# Fitting an antibody to the charged surface of a barstar domain

The target, a bacterial barstar (barnase inhibitor) domain-containing protein, poses a problem of mixed chemistry. Acidic, basic and nonpolar side chains share one site of helices and loops, so a binder must cover the greasy parts without stranding a charge away from water. The binder here is an antibody Fv. Every structure is a prediction, and each effect on binding is computed from the modelled interface rather than measured.

Target sequence: MKRKEITINGDNFNDADGFRNEINRVLTIGEGSTWMTWYNLDAFNDFLHGGFGVHEYGEPIKLIWENANKSKNVLGHKAATSYYENILKRCHPKNRTKLNELLENAKQEKGDTLFDIIIHIIKEHEDIELLLR

Starting Fv: VH: EVQLVQSGAEVKKPGESLKISCKGSGYLSVLLIIGWVRQMPGKGLEWMGLIFFGDSDAEYSPSFQGQVTISADKSITTAYLQWSSLKASDTAMYYCARFPEDSGGVLLSWGQGTLVTVSS VL: DIVMTQTPLSSPVTLGQPASISCRSSQSLVDSDGYTQLSWLQQRPGQPPRLLIYELSNRASGVPDRFSGSGAGTDFTLKISRVEAEDVGVYYCMQTLEYPYTFGGGTKVEIK

Predicted starting complex, target first:
């Protein structure tokens, strides 16, 4: 069975906003994502499941990430810091302590980068074959 | 668009125990919040409670306090709903639902449901 | 507990005609940041609930623009501008301002 191939081009973005735009471009059509301006990765997780015009819901795909080494650099701990800061603005109060721990780690260039977070989300999808180039 | 996978249907007798599951996905499982909703046959939706994965704290609707146990296993990103002794009145469809990381008021994703039938 | 009262219980509608569903809360649903914590859910026959509208008036991803939410304070409305066959089902309002979260009793939309 041949998987539909979808390519994320690392040359198309230099920050998390650019990544959001690239994902909208490759995983949705026309009525594209209304990714909340909060860098909310729940929408990204939803797009990976499909049903947004590019692949069917649950359809197995091959996700090819071109120039992933550039993406590792541009989606680093500084990007992770911004991600945690955005979540903290509206997160549930009981999650604030844990989120502040993650934020402080990212500020010290410890813990996962934003790239690491995104890769983990993709790998949770058993229907997705991820290829980093 | 089901992104929470619930355990399969159950047929039980009164007095038996039961634990049903809801497996989520997402990077920050320690921030995950899963809610449980009951729908009795032919009836509307009832909020049962939720679980905060970060501290394993559960919150219950007063009608369900002491009637069920809500818990989680962070290592496999799974929430549970458990009865120590089922009643016929527990016959219902049970849904789990997930809150997004950066909003406490939006039920973004729903599981497919687990039908629990309790009859003698 | 915040009581959510939905009307009507059943809304038979001719295809292509509008439908309007009302929801009333026992207290204001506006949070400290000014957001109204009111959602609308759709449950098609035999399916789990699906988010349509969140924070009063924002359409969830993939929801057609014929669905709109409005209201103020304690009175809320879901409108379907032109009912299609796929809109058959039960619609629920839900508040997420205070625990325990609570639902309206539901409104069944059906084709007459």
């Amino acid at each position: 069975m041949k998987r539909k191939e979808i390519t994320i081009n690392g040359d198309n973005f230099n920050d998390a906003d650019g990544f959001r735009n690239e994902i909208n471009r490759v995983l949705t059509i026309g009525e594209g994502s209304t990714w909340m301006t909060w860098y909310n990765l729940d929408a990204f997780n939803d797009f990976l499941h499909g049903g947004f015009g590019v692949h069917e819901y649950g359809e197995p795909i091959k996700l090819i990430w071109e120039n992933a080494n550039k993406s590792k650099n541009v989606l680093g701990h500084k990007a992770a810091t911004s991600y945690y800061e955005n979540i903290l603005k509206r997160c549930h109060p009981k999650n604030r302590t844990k989120l502040n721990e993650l934020l402080e780690n990212a500020k010290q260039e410890k813990g996962d980068t934003l790239f690491d977070i995104i890769i983990h989300i993709i790998k949770e999808h058993e229907d997705i074959e991820l290829l980093l180039r | 668009e089901v992104q929470l996978v619930q355990s399969g249907a159950e047929v039980k007798k009164p007095g038996e125990s039961l634990k049903i599951s809801c497996k989520g996905s997402g990077y920050l499982s320690v921030l995950l919040i899963i809610g449980w909703v009951r729908q009795m046959p032919g009836k509307g939706l009832e909020w049962m409670g939720l679980i905060f994965f970060g501290d394993s704290d559960a919150e219950y609707s007063p009608s369900f306090q002491g009637q069920v146990t809500i818990s989680a296993d962070k290592s496999i990103t799974t929430a549970y709903l458990q009865w120590s002794s089922l009643k016929a009145s527990d016959t219902a469809m049970y849904y789990c639902a997930r809150f997004p990381e950066d909003s406490g008021g939006v039920l973004l994703s729903w599981g497919q449901g687990t039908l629990v039938t309790v009859s003698s | 507990d915040i009581v959510m009262t939905q009307t009507p219980l059943s809304s038979p509608v001719t295809l292509g005609q509008p439908a309007s569903i009302s929801c009333r809360s026992s207290q204001s649903l506006v949070d400290s940041d000014g957001y109204t914590q009111l959602s609308w859910l759709q449950q098609r026959p035999g399916q789990p609930p699906r988010l349509l509208i969140y924070e009063l008036s924002n359409r969830a991803s993939g929801v057609p623009d014929r669905f709109s939410g409005s209201g103020a304070g304690t009175d809320f409305t879901l409108k379907i501008s032109r009912v299609e066959a796929e809109d058959v089902g039960v619609y629920y309002c839900m508040q997420t301002l205070e625990y325990p979260y609570t639902f309206g009793g539901g409104t069944k939309v059906e084709i007459k």

Binder residues carry HC or LC for the heavy or light chain, and residues without a prefix belong to the target. Numbering is sequential along each chain and follows no antibody scheme. Each round makes one change to the current lead, initially the starting Fv, and is compared with that lead.

## The second and third heavy-chain loops

Q: HC D57, in CDR-H2, forms a salt bridge with target K94. What does HC D57Y do?

A: Predicted binding is about the same, and the change is not kept. The tyrosine lies against K94, so nonpolar contact may make up for the lost ion pair.

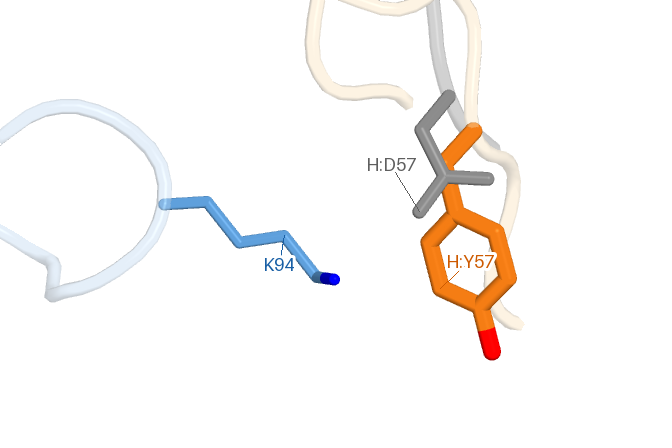
HC D57Y beside target K94, with the old side chain gray, the new one orange and the target blue. Here and below, any dashes link polar atoms that lie close in one sampled model; some don't hold up in repeat predictions, and the text doesn't count them.

Q: HC S103, in CDR-H3, only grazes target R90. What follows from HC S103D?

A: Predicted affinity holds level, so serine stays. The aspartate forms a salt bridge with R90 and HC G104 gains a backbone hydrogen bond there, but HC E101 loses its hydrogen bonds to D42 and Y83. The gains and losses may cancel.

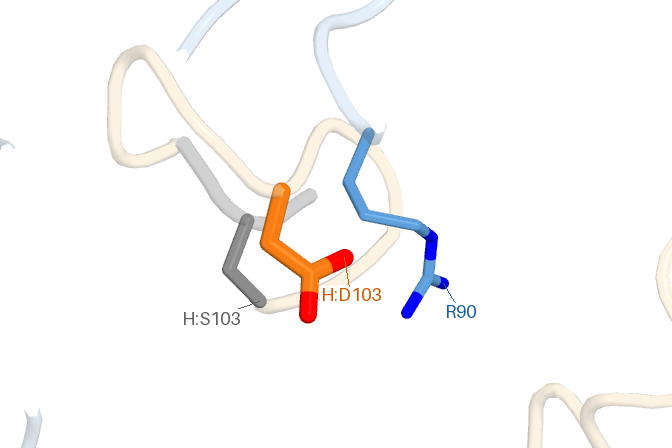
HC S103D beside target R90.

Q: HC L108, also in CDR-H3, rests against target D42. How does HC L108A fare?

A: Predicted binding hardly moves, and the current lead stands. Alanine makes no lasting contact, which suggests that the leucine contributes little.

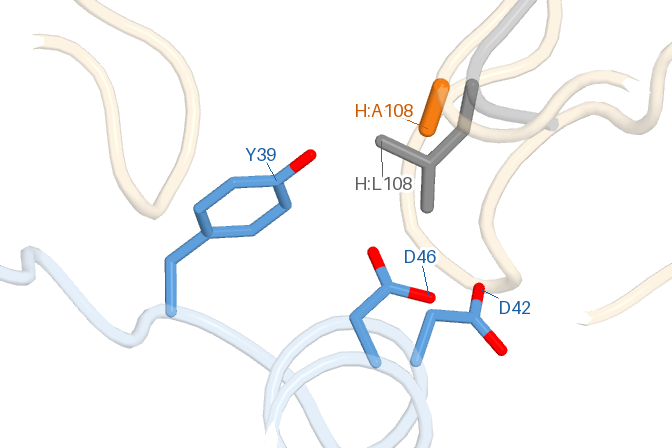
HC L108A with target Y39, D42 and D46.

Q: What if HC L108Q replaces that same leucine beside D42 with a polar amide?

A: Again predicted affinity is essentially unchanged, and leucine stays. Glutamine finds no steady partner, and HC D102 loses its hydrogen bond to N40. The position appears tolerant.

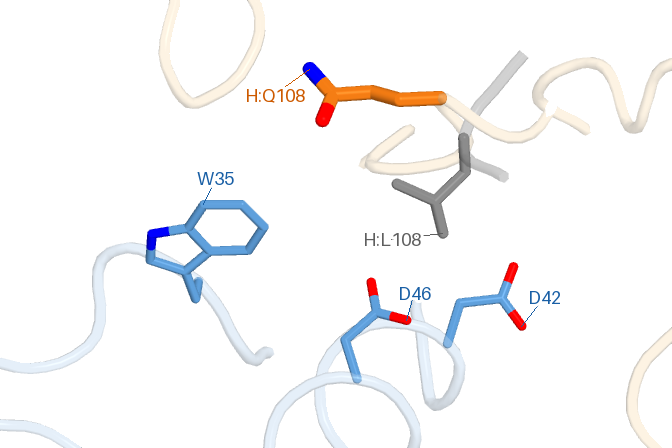
HC L108Q with target W35, D42 and D46.

Q: HC G54, in CDR-H2, has no consistent contact with the target. What happens with HC G54H?

A: Predicted binding is stronger, and this variant becomes the current lead. Histidine hydrogen-bonds to the K94 backbone and lies against N95 and K98. The pose also shifts: HC I33 reaches N95, the HC amino terminus bonds to D46, and HC D55 loses its salt bridge with K94. Filling unused space probably helps, though the shift may contribute too.

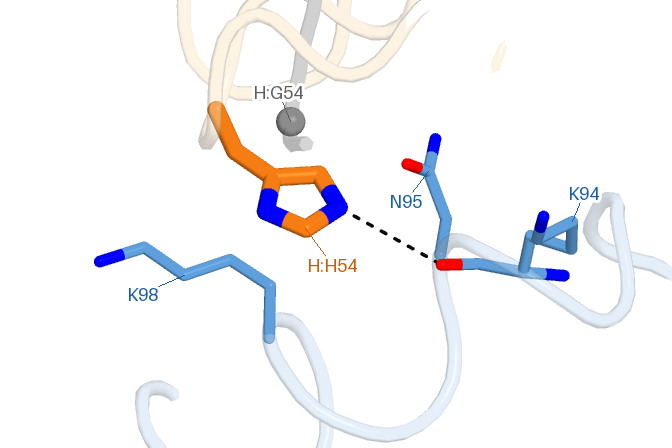
HC G54H with target K94, N95 and K98.

## The basic stretch from R90 to K94

Q: LC Y35, in CDR-L1, leans on target R90. What comes of LC Y35D?

A: Predicted affinity decreases, so tyrosine is retained. The aspartate makes no stable contact, and HC D102 loses touch with I87. Despite its complementary charge, aspartate may be too short to reach R90 from here.

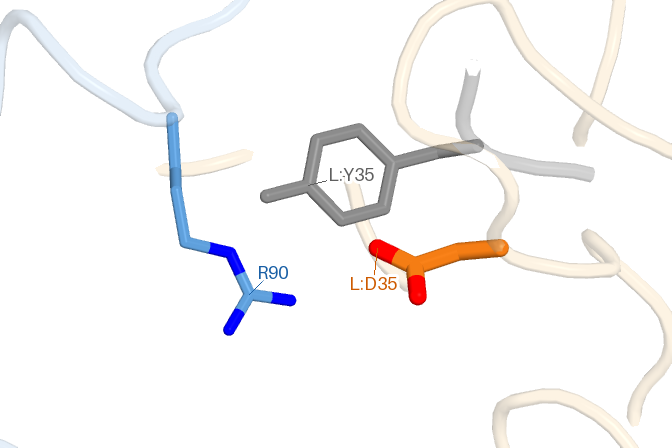
LC Y35D beside target R90.

Q: HC F52, in CDR-H2, sets its ring against target H92 and K94. What is the effect of HC F52S?

A: Predicted affinity increases, and the change is carried forward. Serine still touches K94, and HC L50 and HC D57 now settle against that lysine, although LC Y99 loses its hydrogen bond to H92. A small side chain plausibly lets its neighbours close around K94.

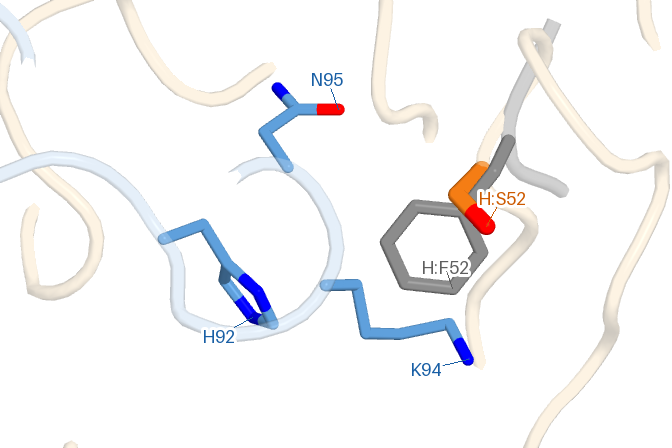
HC F52S with target H92, K94 and N95.

## The first heavy-chain loop

Q: HC G26 brushes target N45, I121 and E124. What does HC G26Y bring?

A: Predicted binding is much as before, and glycine remains. The tyrosine has no persistent contact, so its added surface apparently goes unused.

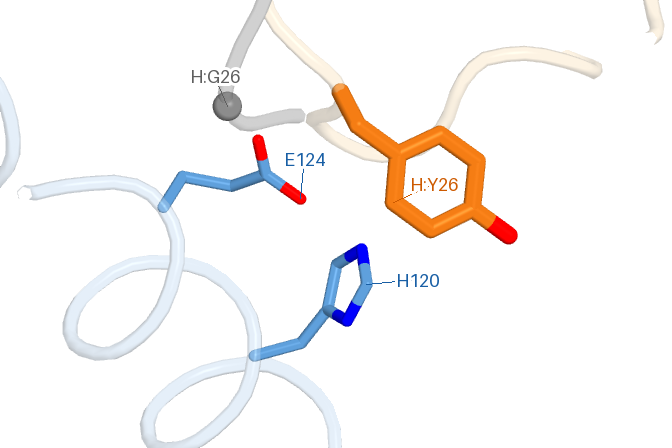
HC G26Y near target H120 and E124, with the old binder laid onto the new pose.

Q: HC L28 sits against target I117. How does HC L28F compare?

A: There is no clear change in predicted affinity, so leucine stays. Phenylalanine touches both I117 and Y84, but leucine may already supply enough nonpolar contact.

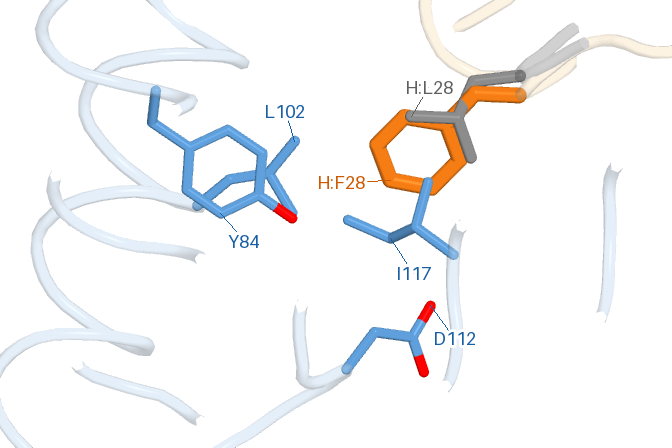
HC L28F with target Y84, L102, D112 and I117.

Q: HC I33 contacts target H92 and N95. What happens when HC I33V shortens it by one carbon?

A: Predicted binding stays comparable, and the current lead is unchanged. Valine keeps H92 but gives up N95, while LC D31 and LC D33 gain salt bridges with R90. A smaller branched hydrocarbon seems adequate here.

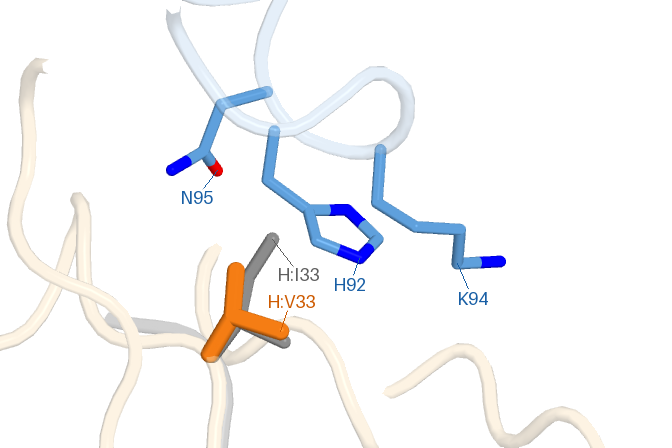
HC I33V with target H92, K94 and N95.

## Heavy-chain contacts around Y83 and K94

Q: HC E101, in CDR-H3, touches target N40 and I87 and hydrogen-bonds to Y83 and the L41 backbone. What does HC E101P do?

A: Predicted binding is stronger, and proline joins the current lead. It only skims D42, Y83, I87, C91 and L99, but HC L31 now reaches L102, and LC D31 and LC D33 form salt bridges with R90. Removing a negative charge near D42 may help, as may stiffening the loop. This round cannot separate the two.

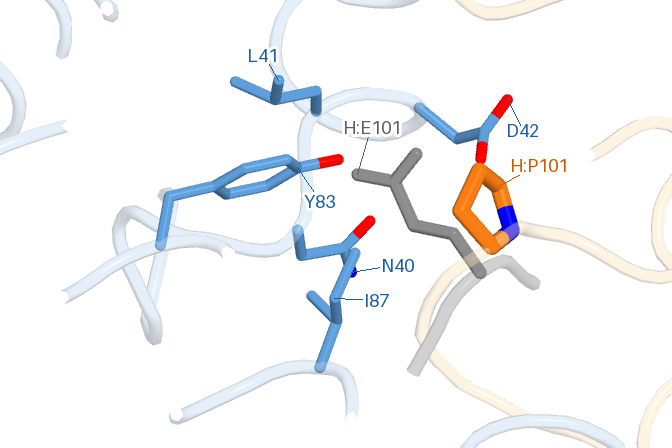
HC E101P with target N40, L41, D42, Y83 and I87.

Q: HC S52 lies against target K94. Where does HC S52R take the design?

A: Predicted binding is far weaker, and serine stays. The complex cannot be modelled reliably, so there are no new contacts to interpret. A long, positive side chain could both crowd and repel K94, consistent with serine also outperforming the bulky phenylalanine.

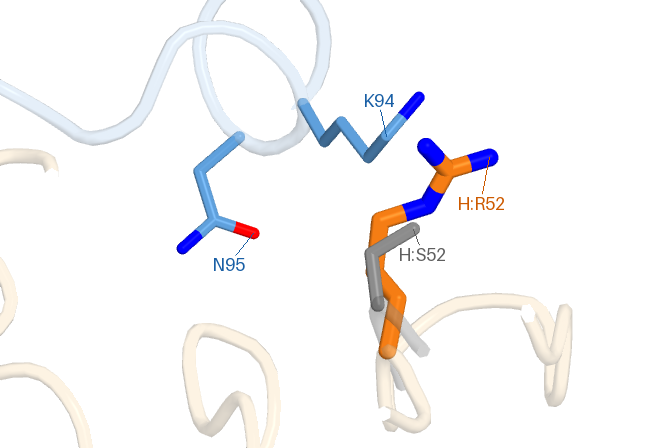
HC S52R with target K94 and N95.

Q: HC E59, in CDR-H2, makes glancing contact with target K94. What results from HC E59W?

A: Predicted affinity is about level, and the change is set aside. Tryptophan lies against H92 and K94, and the contacts do not explain why this brings no benefit.

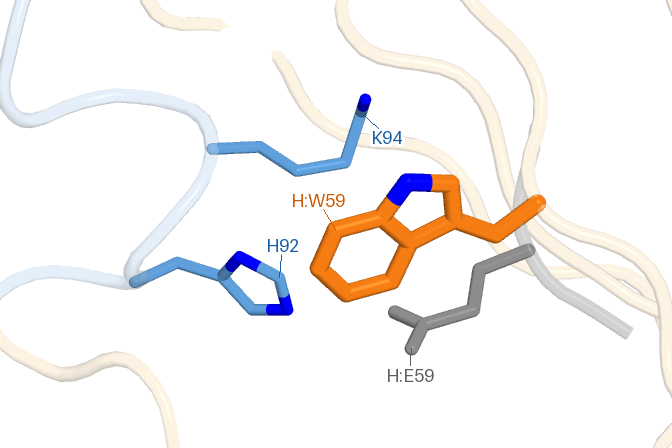
HC E59W with target H92 and K94.

## The light-chain loops and CDR-H1

Q: LC Y35 still rests on target R90. What about LC Y35Q?

A: Predicted binding is little altered, and tyrosine remains. Glutamine preserves the R90 contact that aspartate loses, suggesting that reach matters more than an aromatic ring.

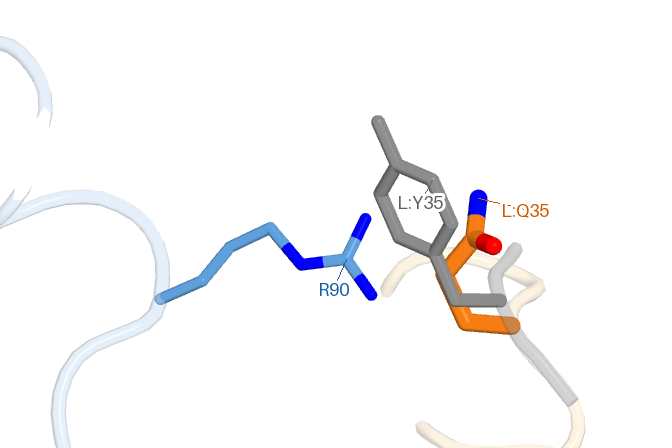
LC Y35Q beside target R90.

Q: HC Y27, in CDR-H1, touches target L41, H120 and I121 and hydrogen-bonds to D42. How does HC Y27T fare?

A: Predicted affinity scarcely changes, and the current lead stands. Threonine merely brushes H120, and LC D31 and LC D33 lose their salt bridges with R90. The contacts leave this tolerance unexplained.

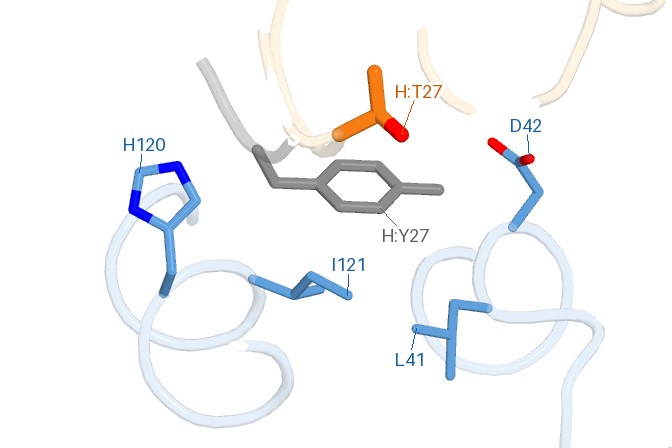
HC Y27T with target L41, D42, H120 and I121.

Q: LC Y101, in CDR-L3, hydrogen-bonds to target H92. What follows from LC Y101H?

A: Predicted binding holds steady, and the change is not adopted. The new histidine has no lasting contact, but LC Y99 now touches and hydrogen-bonds to H92, perhaps compensating.

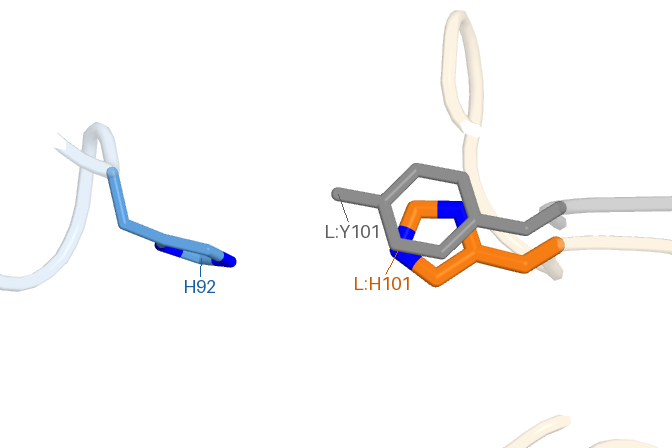
LC Y101H beside target H92.

Q: HC I33 still meets target H92 and N95. What does HC I33N, with an amide of similar size, do?

A: Predicted affinity decreases sharply, so isoleucine stays. Asparagine hydrogen-bonds to N95 but loses H92. HC L31 also parts from L102, and LC D31 and LC D33 lose their bridges to R90. Since valine is tolerated, the likely requirement is nonpolar contact with H92.

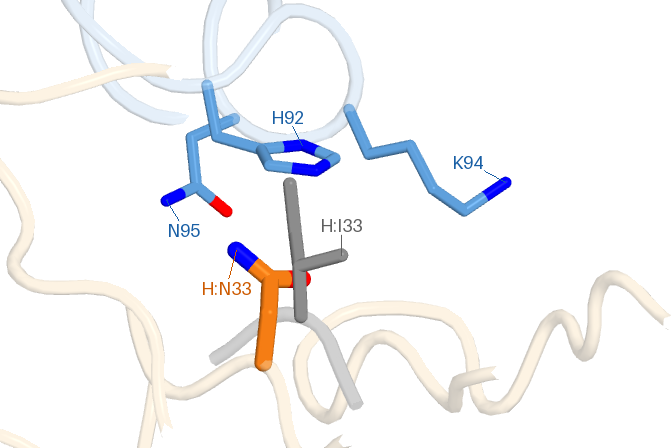
HC I33N with target H92, K94 and N95.

## The whole interface

The best design carries HC G54H, HC F52S and HC E101P, and its predicted binding is far stronger than that of the starting Fv, with a confidently modelled interface.

Final Fv: VH: EVQLVQSGAEVKKPGESLKISCKGSGYLSVLLIIGWVRQMPGKGLEWMGLISFHDSDAEYSPSFQGQVTISADKSITTAYLQWSSLKASDTAMYYCARFPPDSGGVLLSWGQGTLVTVSS VL: DIVMTQTPLSSPVTLGQPASISCRSSQSLVDSDGYTQLSWLQQRPGQPPRLLIYELSNRASGVPDRFSGSGAGTDFTLKISRVEAEDVGVYYCMQTLEYPYTFGGGTKVEIK

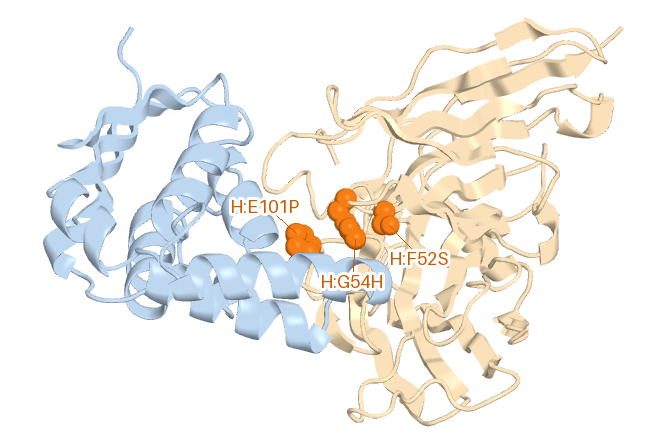
The final complex, with the target pale blue, the binder pale orange and the side chains that differ from the start as orange spheres.

The predictions favor a binder that wraps the target from R90 to L102. HC L31 lies along N95, K98, L99 and L102, and HC position 33 does best with a branched nonpolar side chain against H92. Around K94, the models prefer a small serine at HC 52 and a histidine at HC 54 that reaches the target backbone. R90 is met by acidic LC D31, LC D33 and LC E55, together with a side chain at LC 35 long enough to touch it. Near D42, which pairs with HC R98, proline is favored over glutamate at HC 101.

The same predictions argue against bulk at HC 52, especially arginine, against polar asparagine at HC 33, and against short aspartate at LC 35. Adding aromatic rings at HC 26, 28, 57 or 59 brings no predicted gain, even where the ring makes new contacts.